# Mutating a minibinder against a bacterial cytoskeletal protein

The starting design was a 94-residue minibinder of strands and helices, and it had no well-defined position on its target, a bacterial polymer-forming cytoskeletal protein (possibly a single domain of it). All structures and outcomes here were computed, and none was checked by experiment.

Target sequence: MQPSIGPESQKFSLFGKGSKIKGTFYLKGVTRLSSIVEGEIIMEDDEDLSIEREGEVKGLIKCFNLNIYGKLEGEIEARGKVTIYPSATFLGKINAQSISIHPGAQINMEGHTLL

Starting binder: NASFSWRMQIEAAGPAEIPLPAVTAALGLLGNGVSAKEAEEYLRSRGMTVDASLKKLADFLEKNRDKKEIEYLYVDADGNPLRLKIERSSAASQ

Folding the sequences together gives this model.
């Protein structure tokens, strides 16, 4: 019954809610973003990345699994599953194994398929 | 080699899932003249599951390969609908 929270978890917002930051971020551990990030977010392991309701990302995300509750504009390169929740907005390009979409999500995506 | 560009808008009435690698491969194959049956065989040869939902999408794409803009009601394996608005084009081989 009790949820398991591993000791390796880095479950914190990168910055305070509403903060605006720019750059390229190399992250490990379960990560939740509640800030506004412009640039690149690169998960160096296969832990979940979540863009929380107050979070916004403009740029590139490289990760395994991605959960979107907030806003994302740009490119997603996910090696696993992308889940887009009701409060979420996504605009841009996705490369992922699958996309799970909840009602209320606003999704506009594009891509290229090589033969 | 050939490439195939697409854009997709998605609306969901409830939680639903779309197998992106299979769908995008189907978009590309059918956009370049491969039949629905051949596309399904290719997907299976690549280890992808071709369920009824994907088969129906492939059939639809084949019948509508001349249309640049299409709308399709994709129903996932659990019966949950996704409304897809797809814009597609084919690029010359390069």
């Amino acid at each position: 019954m009790q949820p398991s929270i591993g000791p390796e978890s880095q479950k914190f917002s990168l910055f305070g809610k509403g903060s605006k930051i720019k750059g390229t971020f190399y992250l490990k551990g379960v990560t939740r973003l509640s800030s506004i990030v412009e640039g690149e977010i690169i998960m160096e392991d296969d832990e979940d990345l979540s863009i929380e309701r107050e979070g916004e990302v403009k740029g590139l995300i490289k990760c395994f699994n991605l959960n979107i509750y907030g806003k994302l504009e740009g490119e997603i390169e996910a090696r696993g599953k992308v889940t887009i929740y009701p409060s979420a907005t996504f605009l841009g390009k996705i490369n992922a194994q699958s996309i799970s979409i909840h009602p209320g999500a606003q999704i506009n995506m594009e891509g290229h398929t090589l033969l | 080699n050939a490439s195939f560009s697409w854009r997709m808008q998605i609306e969901a009435a409830g939680p639903a899932e779309i197998p992106l690698p299979a769908v995008t491969a189907a978009l590309g194959l059918l956009g370049n003249g491969v039949s629905a049956k051949e596309a399904e065989e290719y997907l299976r040869s690549r280890g992808m599951t071709v369920d009824a939902s994907l088969k129906k999408l492939a059939d639809f794409l084949e019948k509508n390969r001349d249309k640049k803009e299409i709308e399709y009601l994709y129903v996932d394996a659990d019966g949950n609908p996704l409304r897809l608005k797809i814009e597609r084009s084919s690029a010359a081989s390069q």

Each design added mutations to the best binder so far, called the template, and was compared with it.

## Ala12Val/Ile18Phe/Leu20Arg/Gly28Leu

Ala12 and Ile18 lay in the binder's first and second strands, Leu20 and Gly28 in its first helix. None had contacts that could be assigned. The predicted binding call was a loss, and the template stayed. This design also lacked a settled position, so contacts offered no explanation.

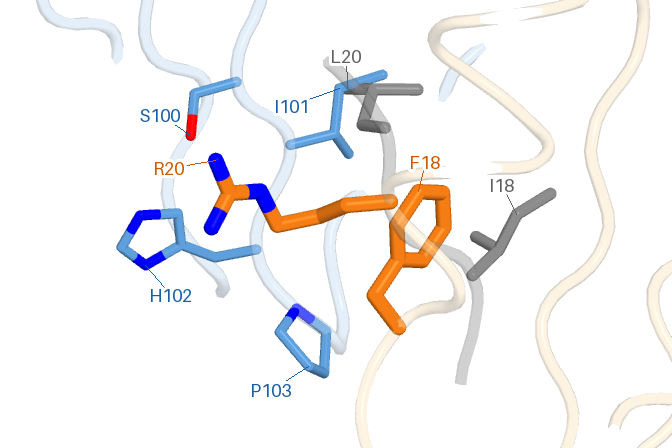
Ile18Phe and Leu20Arg, superposed near target Ser100 to Pro103, with old side chains gray, new ones orange and target residues blue. Throughout, dashed lines are the polar contacts of just the one model drawn; the discussion ignores those that don't recur across predictions.

## Arg7Lys/Ile18Lys/Ala25Tyr/Leu82Met

These mutations fell in the first, second and fourth strands and, for Ala25, the first helix, again at residues with no known partners. The prediction was reduced binding, and they were dropped. No reliable arrangement emerged to show why.

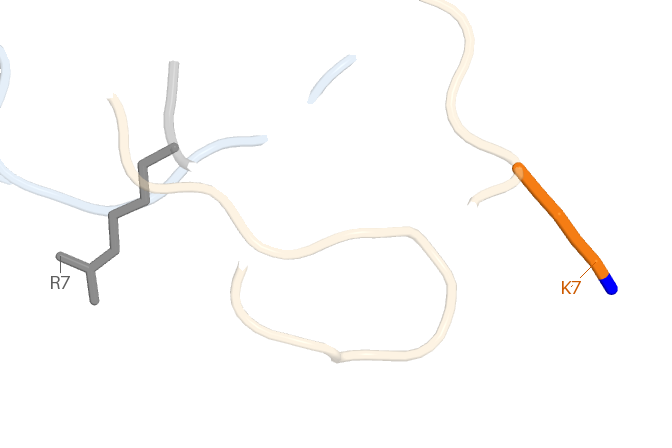
Arg7Lys in superposed designs, with no target residue near enough to draw.

## Gly14Asp/Leu57Phe

Gly14 sat in the loop between the first two strands and Leu57 in the third helix, neither with defined contacts. Introducing the pair brought a large predicted improvement, and this became the template.

The binder now settled along the target's C-terminal stretch. Yet Asp14 only grazed target Ile101 and Pro103, and Phe57 made no lasting contact. Replacing a flexible glycine or filling out the core may have steadied the binder, but the contacts did not explain the gain.

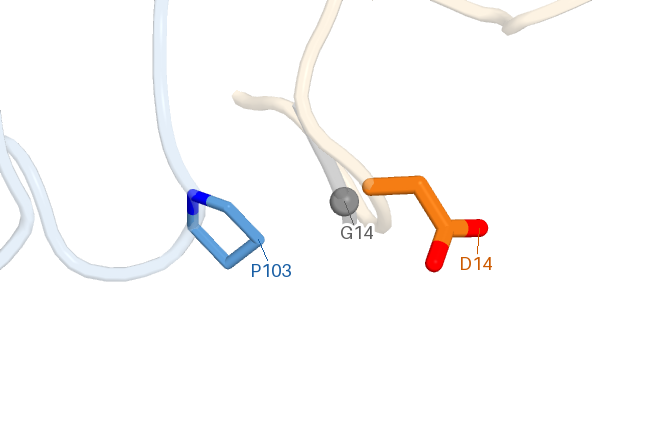
Gly14Asp beside target Pro103.

## Ile18Asn/Val34Trp

Ile18 paired its backbone with target Ile99 and packed against it, while loop residue Val34 brushed target Leu115. The computed call was a heavy loss, and the template was retained. The binder no longer docked convincingly. Polar asparagine probably suited the hydrophobic Ile99 poorly, though the bulky tryptophan could also have interfered.

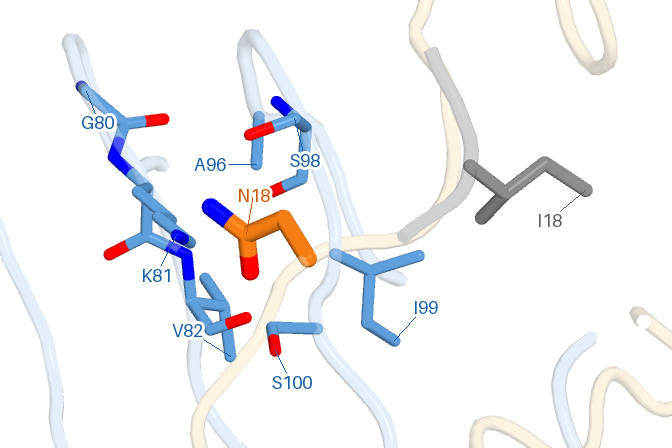
Ile18Asn superposed near target Ser98, Ile99 and Ser100.

## Ala13Leu/Ile18Leu/Leu20Ile/Asn32Gln

Loop residue Ala13 skimmed target Pro103, and Ile18 held target Ile99. In the first helix, Leu20 lay against target Ile94, Ala96, Ile99 and Met109, and Asn32 against Leu115. Predicted binding was enhanced, and all four mutations entered the template.

Leu13 and Leu18 kept the old contacts. Ile20 retained target Ile99 and Met109 but exchanged Ile94 and Ala96 for Ser98, and the longer Gln32 added Thr113. Binder Phe4 gained packing on target Leu115, and binder Ile10 replaced Met8 against target Met109. Binder Glu17 traded a hydrogen bond to target Ser98 for packing on Ser100. Conservative changes seemingly refined the fit, though none could be credited alone.

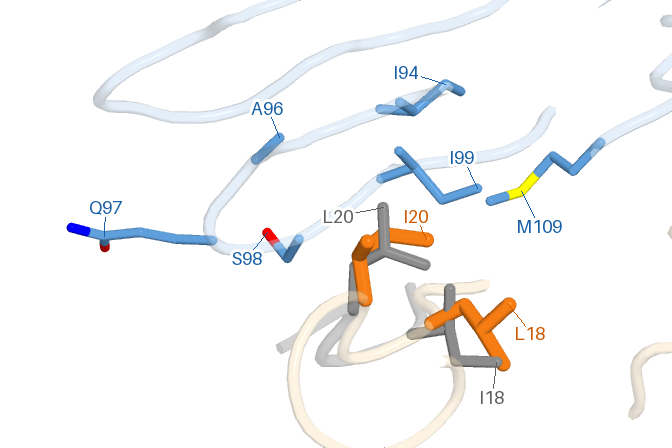
Leu20Ile and Ile18Leu with target Ile94, Ala96 to Ile99, and Met109.

## Ser5Asp/Pro21Leu

Ser5, in the first strand, hydrogen-bonded to target His112, and Pro21, in the first helix, rested on target Ala96 and Gln97. With these mutations came a steep decline in modelled binding, so neither was kept. The docking became uncertain. Aspartate favors strands less than serine does, and leucine may have been too large beside the target's loop.

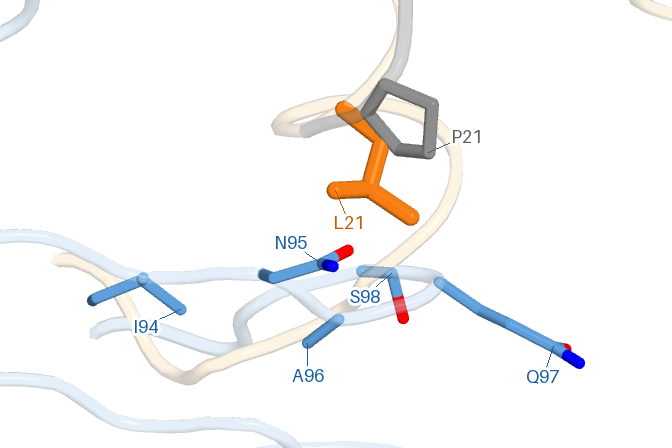
Pro21Leu superposed near target Ile94 to Ser98.

## Ala16Val/Glu17Pro

In the second strand, Ala16 paired its backbone with target Ile101, while Glu17 formed a salt bridge with target Lys81 and packed on Ser100. The predicted call was a large loss, leaving the template unchanged. No dependable complex remained. Proline lacks both a charge and a backbone NH and tends to distort strands, making it a plausible cause, although valine was not tested separately.

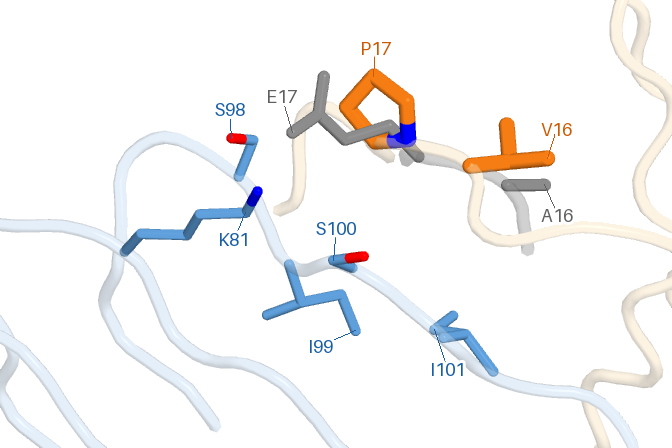
Ala16Val and Glu17Pro with target Lys81 and Ser98 to Ile101.

## Arg7Asn/Leu82Ala

Arg7 lightly touched target Met109 and Glu110, and Leu82 reached from the fourth strand to pack on target Ile101. Binding was predicted to fall sharply, and the pair was discarded. The binder lost its defined placement. Alanine was probably too short to cover Ile101, and asparagine removed a positive charge near the acidic Glu110.

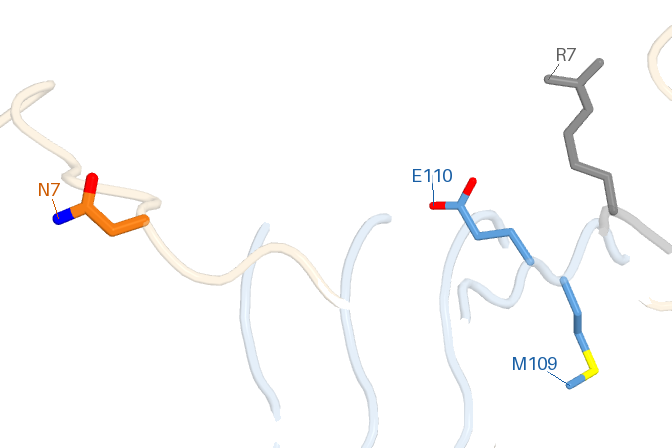
Arg7Asn superposed near target Met109 and Glu110.

## Ala2Glu/Leu82Val

Ala2, early in the first strand, met target Leu115 through backbone hydrogen bonding and packing, while Leu82 covered target Ile101. Introducing the mutations gave a large computed decline, and the template stood. The complex was again poorly defined. Valine kept the hydrophobicity but perhaps lacked the reach, and glutamate brought charge beside a leucine.

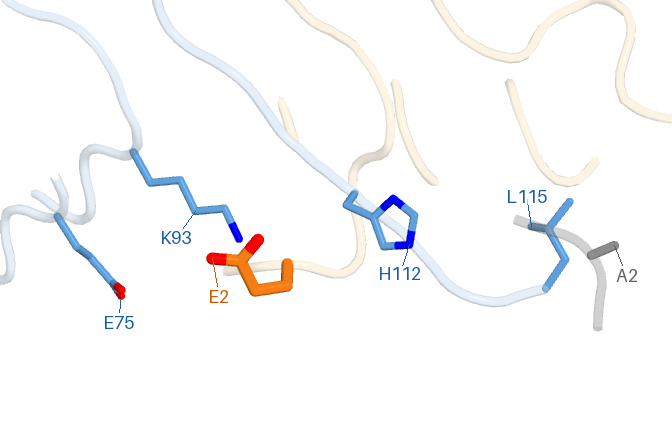
Ala2Glu superposed near target Glu75, Lys93, His112 and Leu115.

## Ala2Trp/Pro21Ala

Ala2 was paired with target Leu115, and Pro21 leaned on the target's Ala96–Gln97 loop. The predicted call was a gain, making this the new template.

Trp2 kept alanine's contacts. Ala21 formed backbone hydrogen bonds with target Ala96 and Gln97, and binder Ile20 gained one with Gln97, plus packing on Ala96. Binder Glu17 returned to target Ser98, leaving Lys81 and Ser100, and binder Phe4 came off target Leu115. Removing proline freed a backbone NH. Leucine would have done so too, so alanine's small size may also have mattered, though neither mutation was tried alone.

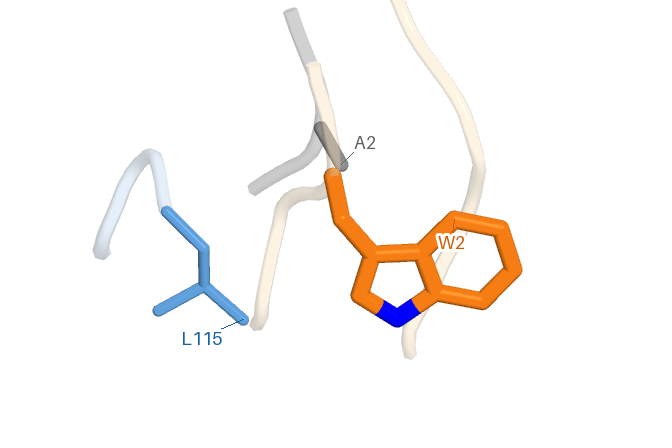
Ala2Trp beside target Leu115.

## Ser3Thr/Leu82Arg

Ser3, in the first strand, had only glancing contact with target His112, Thr113 and Leu114, whereas Leu82 packed on target Ile101. The prediction was much weaker binding, and the design was set aside. Its placement was unresolved. Threonine was a mild change, so the likelier cause was a charged arginine against the hydrophobic Ile101.

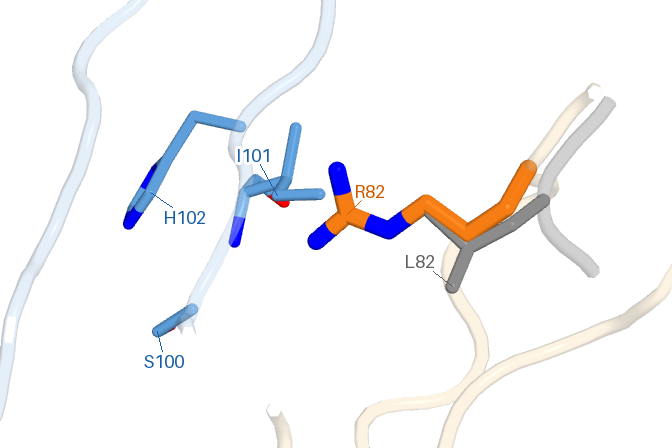
Leu82Arg superposed near target Ser100, Ile101 and His102.

## Gln9Arg/Glu17Asp

Gln9, in the first strand, hydrogen-bonded to target Asn108, and Glu17 bonded to and packed on target Ser98. These mutations produced a major drop in expected binding and were not adopted. The binder had no clear position. Arginine may have matched Asn108 less well than a neutral amide, and aspartate is both shorter than glutamate and a poorer strand former.

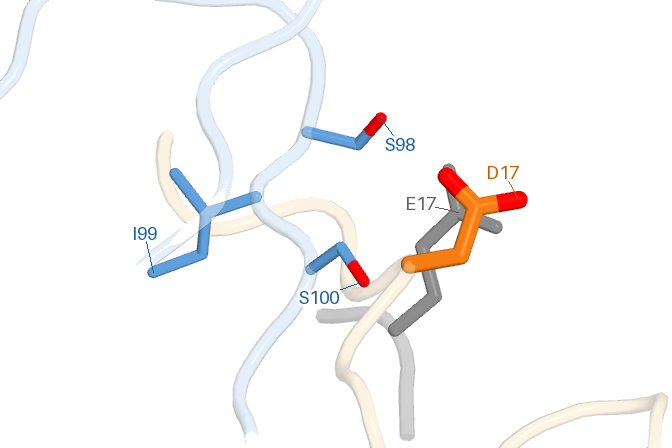
Glu17Asp superposed near target Ser98, Ile99 and Ser100.

## Ser5Phe/Ala12Tyr

Ser5 hydrogen-bonded to target His112, and Ala12 tucked against target Ile101. The modelled call was a large loss, so the template held. No trustworthy docking survived. Phenylalanine, like aspartate earlier, removed serine's hydroxyl, while tyrosine probably crowded a spot that alanine had fitted.

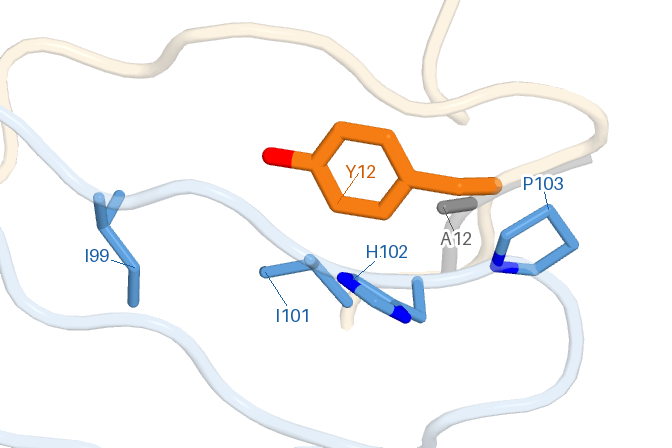
Ala12Tyr with target Ile99, Ile101, His102 and Pro103.

## Pro15Asp/Leu18Lys

Loop residue Pro15 lay against target His102 and Pro103, and Leu18 paired its backbone with target Ile99. Predicted binding was greatly reduced, and both mutations were dropped. The binder's position became indeterminate. Losing proline may have loosened the loop, and lysine, like asparagine before it, put a polar group by Ile99.

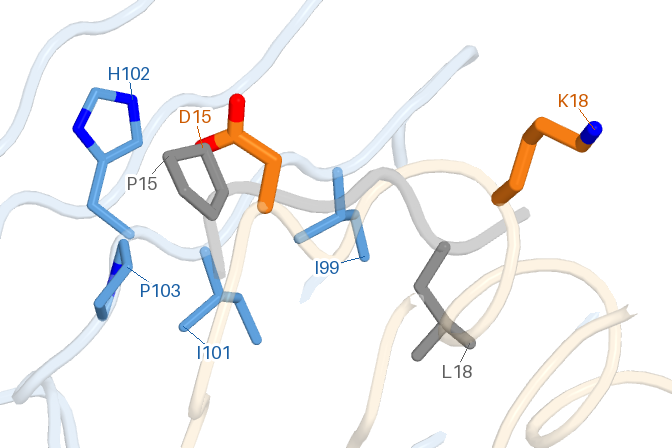
Pro15Asp and Leu18Lys with target Ile99, Ile101, His102 and Pro103.

## Leu13Ser/Ala21Phe

Leu13 grazed target Pro103, and Ala21 made backbone hydrogen bonds with target Ala96 and Gln97. Introducing the pair led to a predicted decline, and the template remained.

Ser13 still grazed Pro103, but Phe21 lost its hydrogen bonds and scarcely met the target loop. Binder Ile20 also lost its bond to target Gln97, and binder Trp2 its packing on target Leu115. The aromatic ring probably held the backbones apart, consistent with a need for a small residue at position 21.

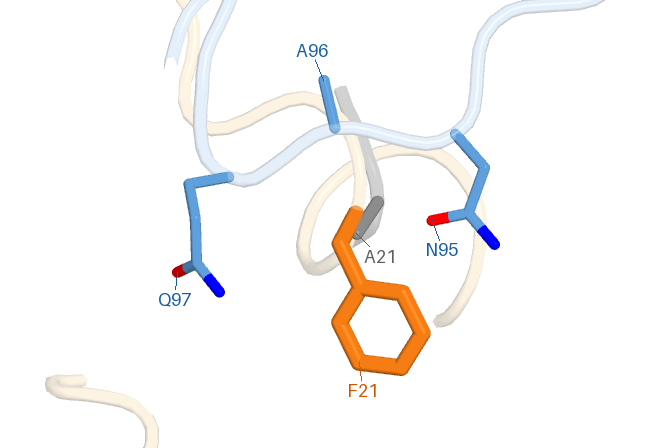
Ala21Phe beside target Asn95, Ala96 and Gln97.

## Trp2Ala/Ser90Arg

Trp2 paired with and packed on target Leu115, while Ser90, in the fourth strand, had no persistent partner. The computed call was a gain, and this design became the template.

The restored Ala2 kept both interactions, suggesting that tryptophan's bulk had been unnecessary. Arg90 packed on target Leu115, presumably through its long aliphatic portion. Binder Phe4 also regained Leu115 and binder Gln32 regained target Thr113, although binder Glu17 lost its bond to target Ser98. Fuller enclosure of the target's end plausibly accounted for the gain.

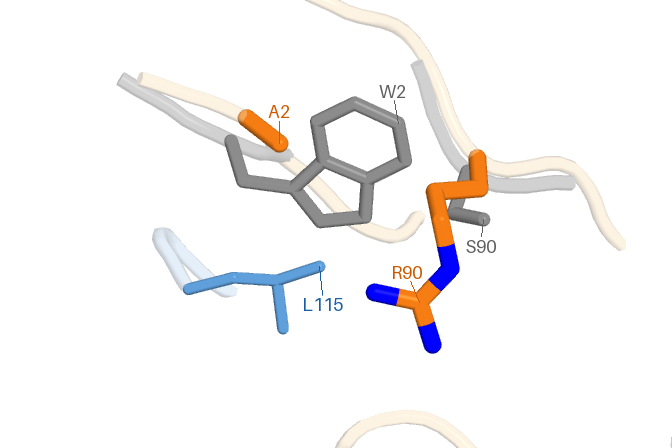
Trp2Ala and Ser90Arg around target Leu115.

## Phe4Glu/Asp14Glu/Pro15Glu/Arg90Ser

Phe4, in the first strand, paired its backbone with target Thr113 and, like Arg90, packed on Leu115. Asp14 brushed target Ile101 and Pro103, and Pro15 rested on Pro103. The prediction was far weaker binding, and the template was kept.

Glu4 and Glu14 preserved the old contacts, but Ser90 no longer reached the target. Glu15 moved to target His102, hydrogen-bonding and packing there, and binder Arg7 gained a bond to target Asn108. Meanwhile, binder Trp6 lost its packing on target Met109, Glu110 and Gly111. The new polar contacts apparently could not offset the lost packing and the charge beside Leu115.

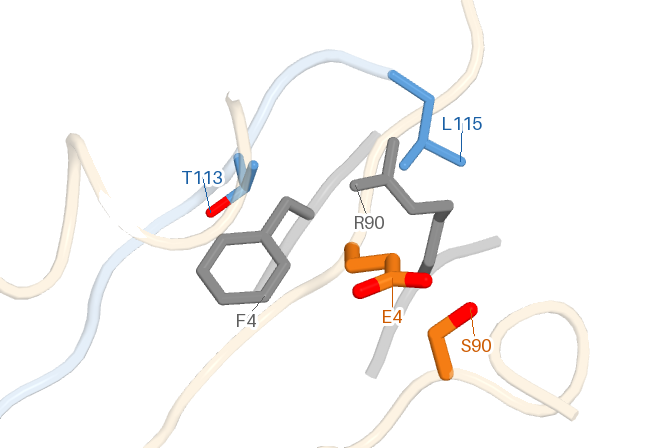
Phe4Glu and Arg90Ser superposed near target Thr113 and Leu115.

## The best design

The design from Trp2Ala/Ser90Arg was the best overall, with a confidently modelled interface and far better predicted binding than the start. It carried Ala13Leu/Gly14Asp/Ile18Leu/Leu20Ile/Pro21Ala/Asn32Gln/Leu57Phe/Ser90Arg.

Final binder: NASFSWRMQIEALDPAELPIAAVTAALGLLGQGVSAKEAEEYLRSRGMTVDASLKKFADFLEKNRDKKEIEYLYVDADGNPLRLKIERSRAASQ

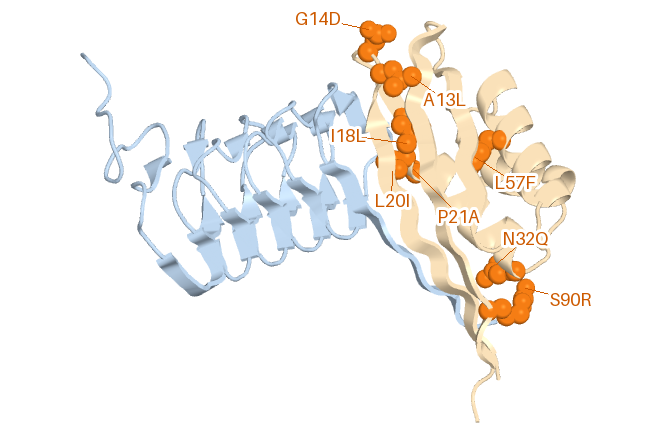
The final complex, with the target pale blue, the binder pale orange and side chains that differ from the start as orange spheres.

## What this target wants

The predictions favored backbone pairing with the target's C-terminal strands. Binder Ala2, Phe4, Trp6, Met8 and Ile10 paired with target Leu115, Thr113, Gly111, Met109 and Ile107, respectively. Binder Ala16 and Leu18 paired with target Ile101 and Ile99, and binder Ile20 and Ala21 continued the bonding into the target's Ala96–Gln97 loop.

Hydrophobic side chains of the right size supported this pairing. Target Ile101 was covered by binder Ile10, a small Ala12 and a longer Leu82. The models favored leucine or isoleucine at binder positions 18 and 20 near target Ile99, alanine at 21 and proline at 15. Binder Trp6 lay over target Met109 to Gly111, and binder Ala2, Phe4, Gln32 and Arg90 surrounded target Leu115. Neutral, polar Ser5 and Gln9 on the binder suited target His112 and Asn108. Asp14 and Phe57 were worth keeping together, since the defined interface first appeared with them.

The predictions disfavored polar or charged residues at binder positions 4 and 18, shorter or charged ones at 82, bulk at 12 and 21, and proline or aspartate at 17. Because mutations always came in groups, these single-position preferences remained inferences.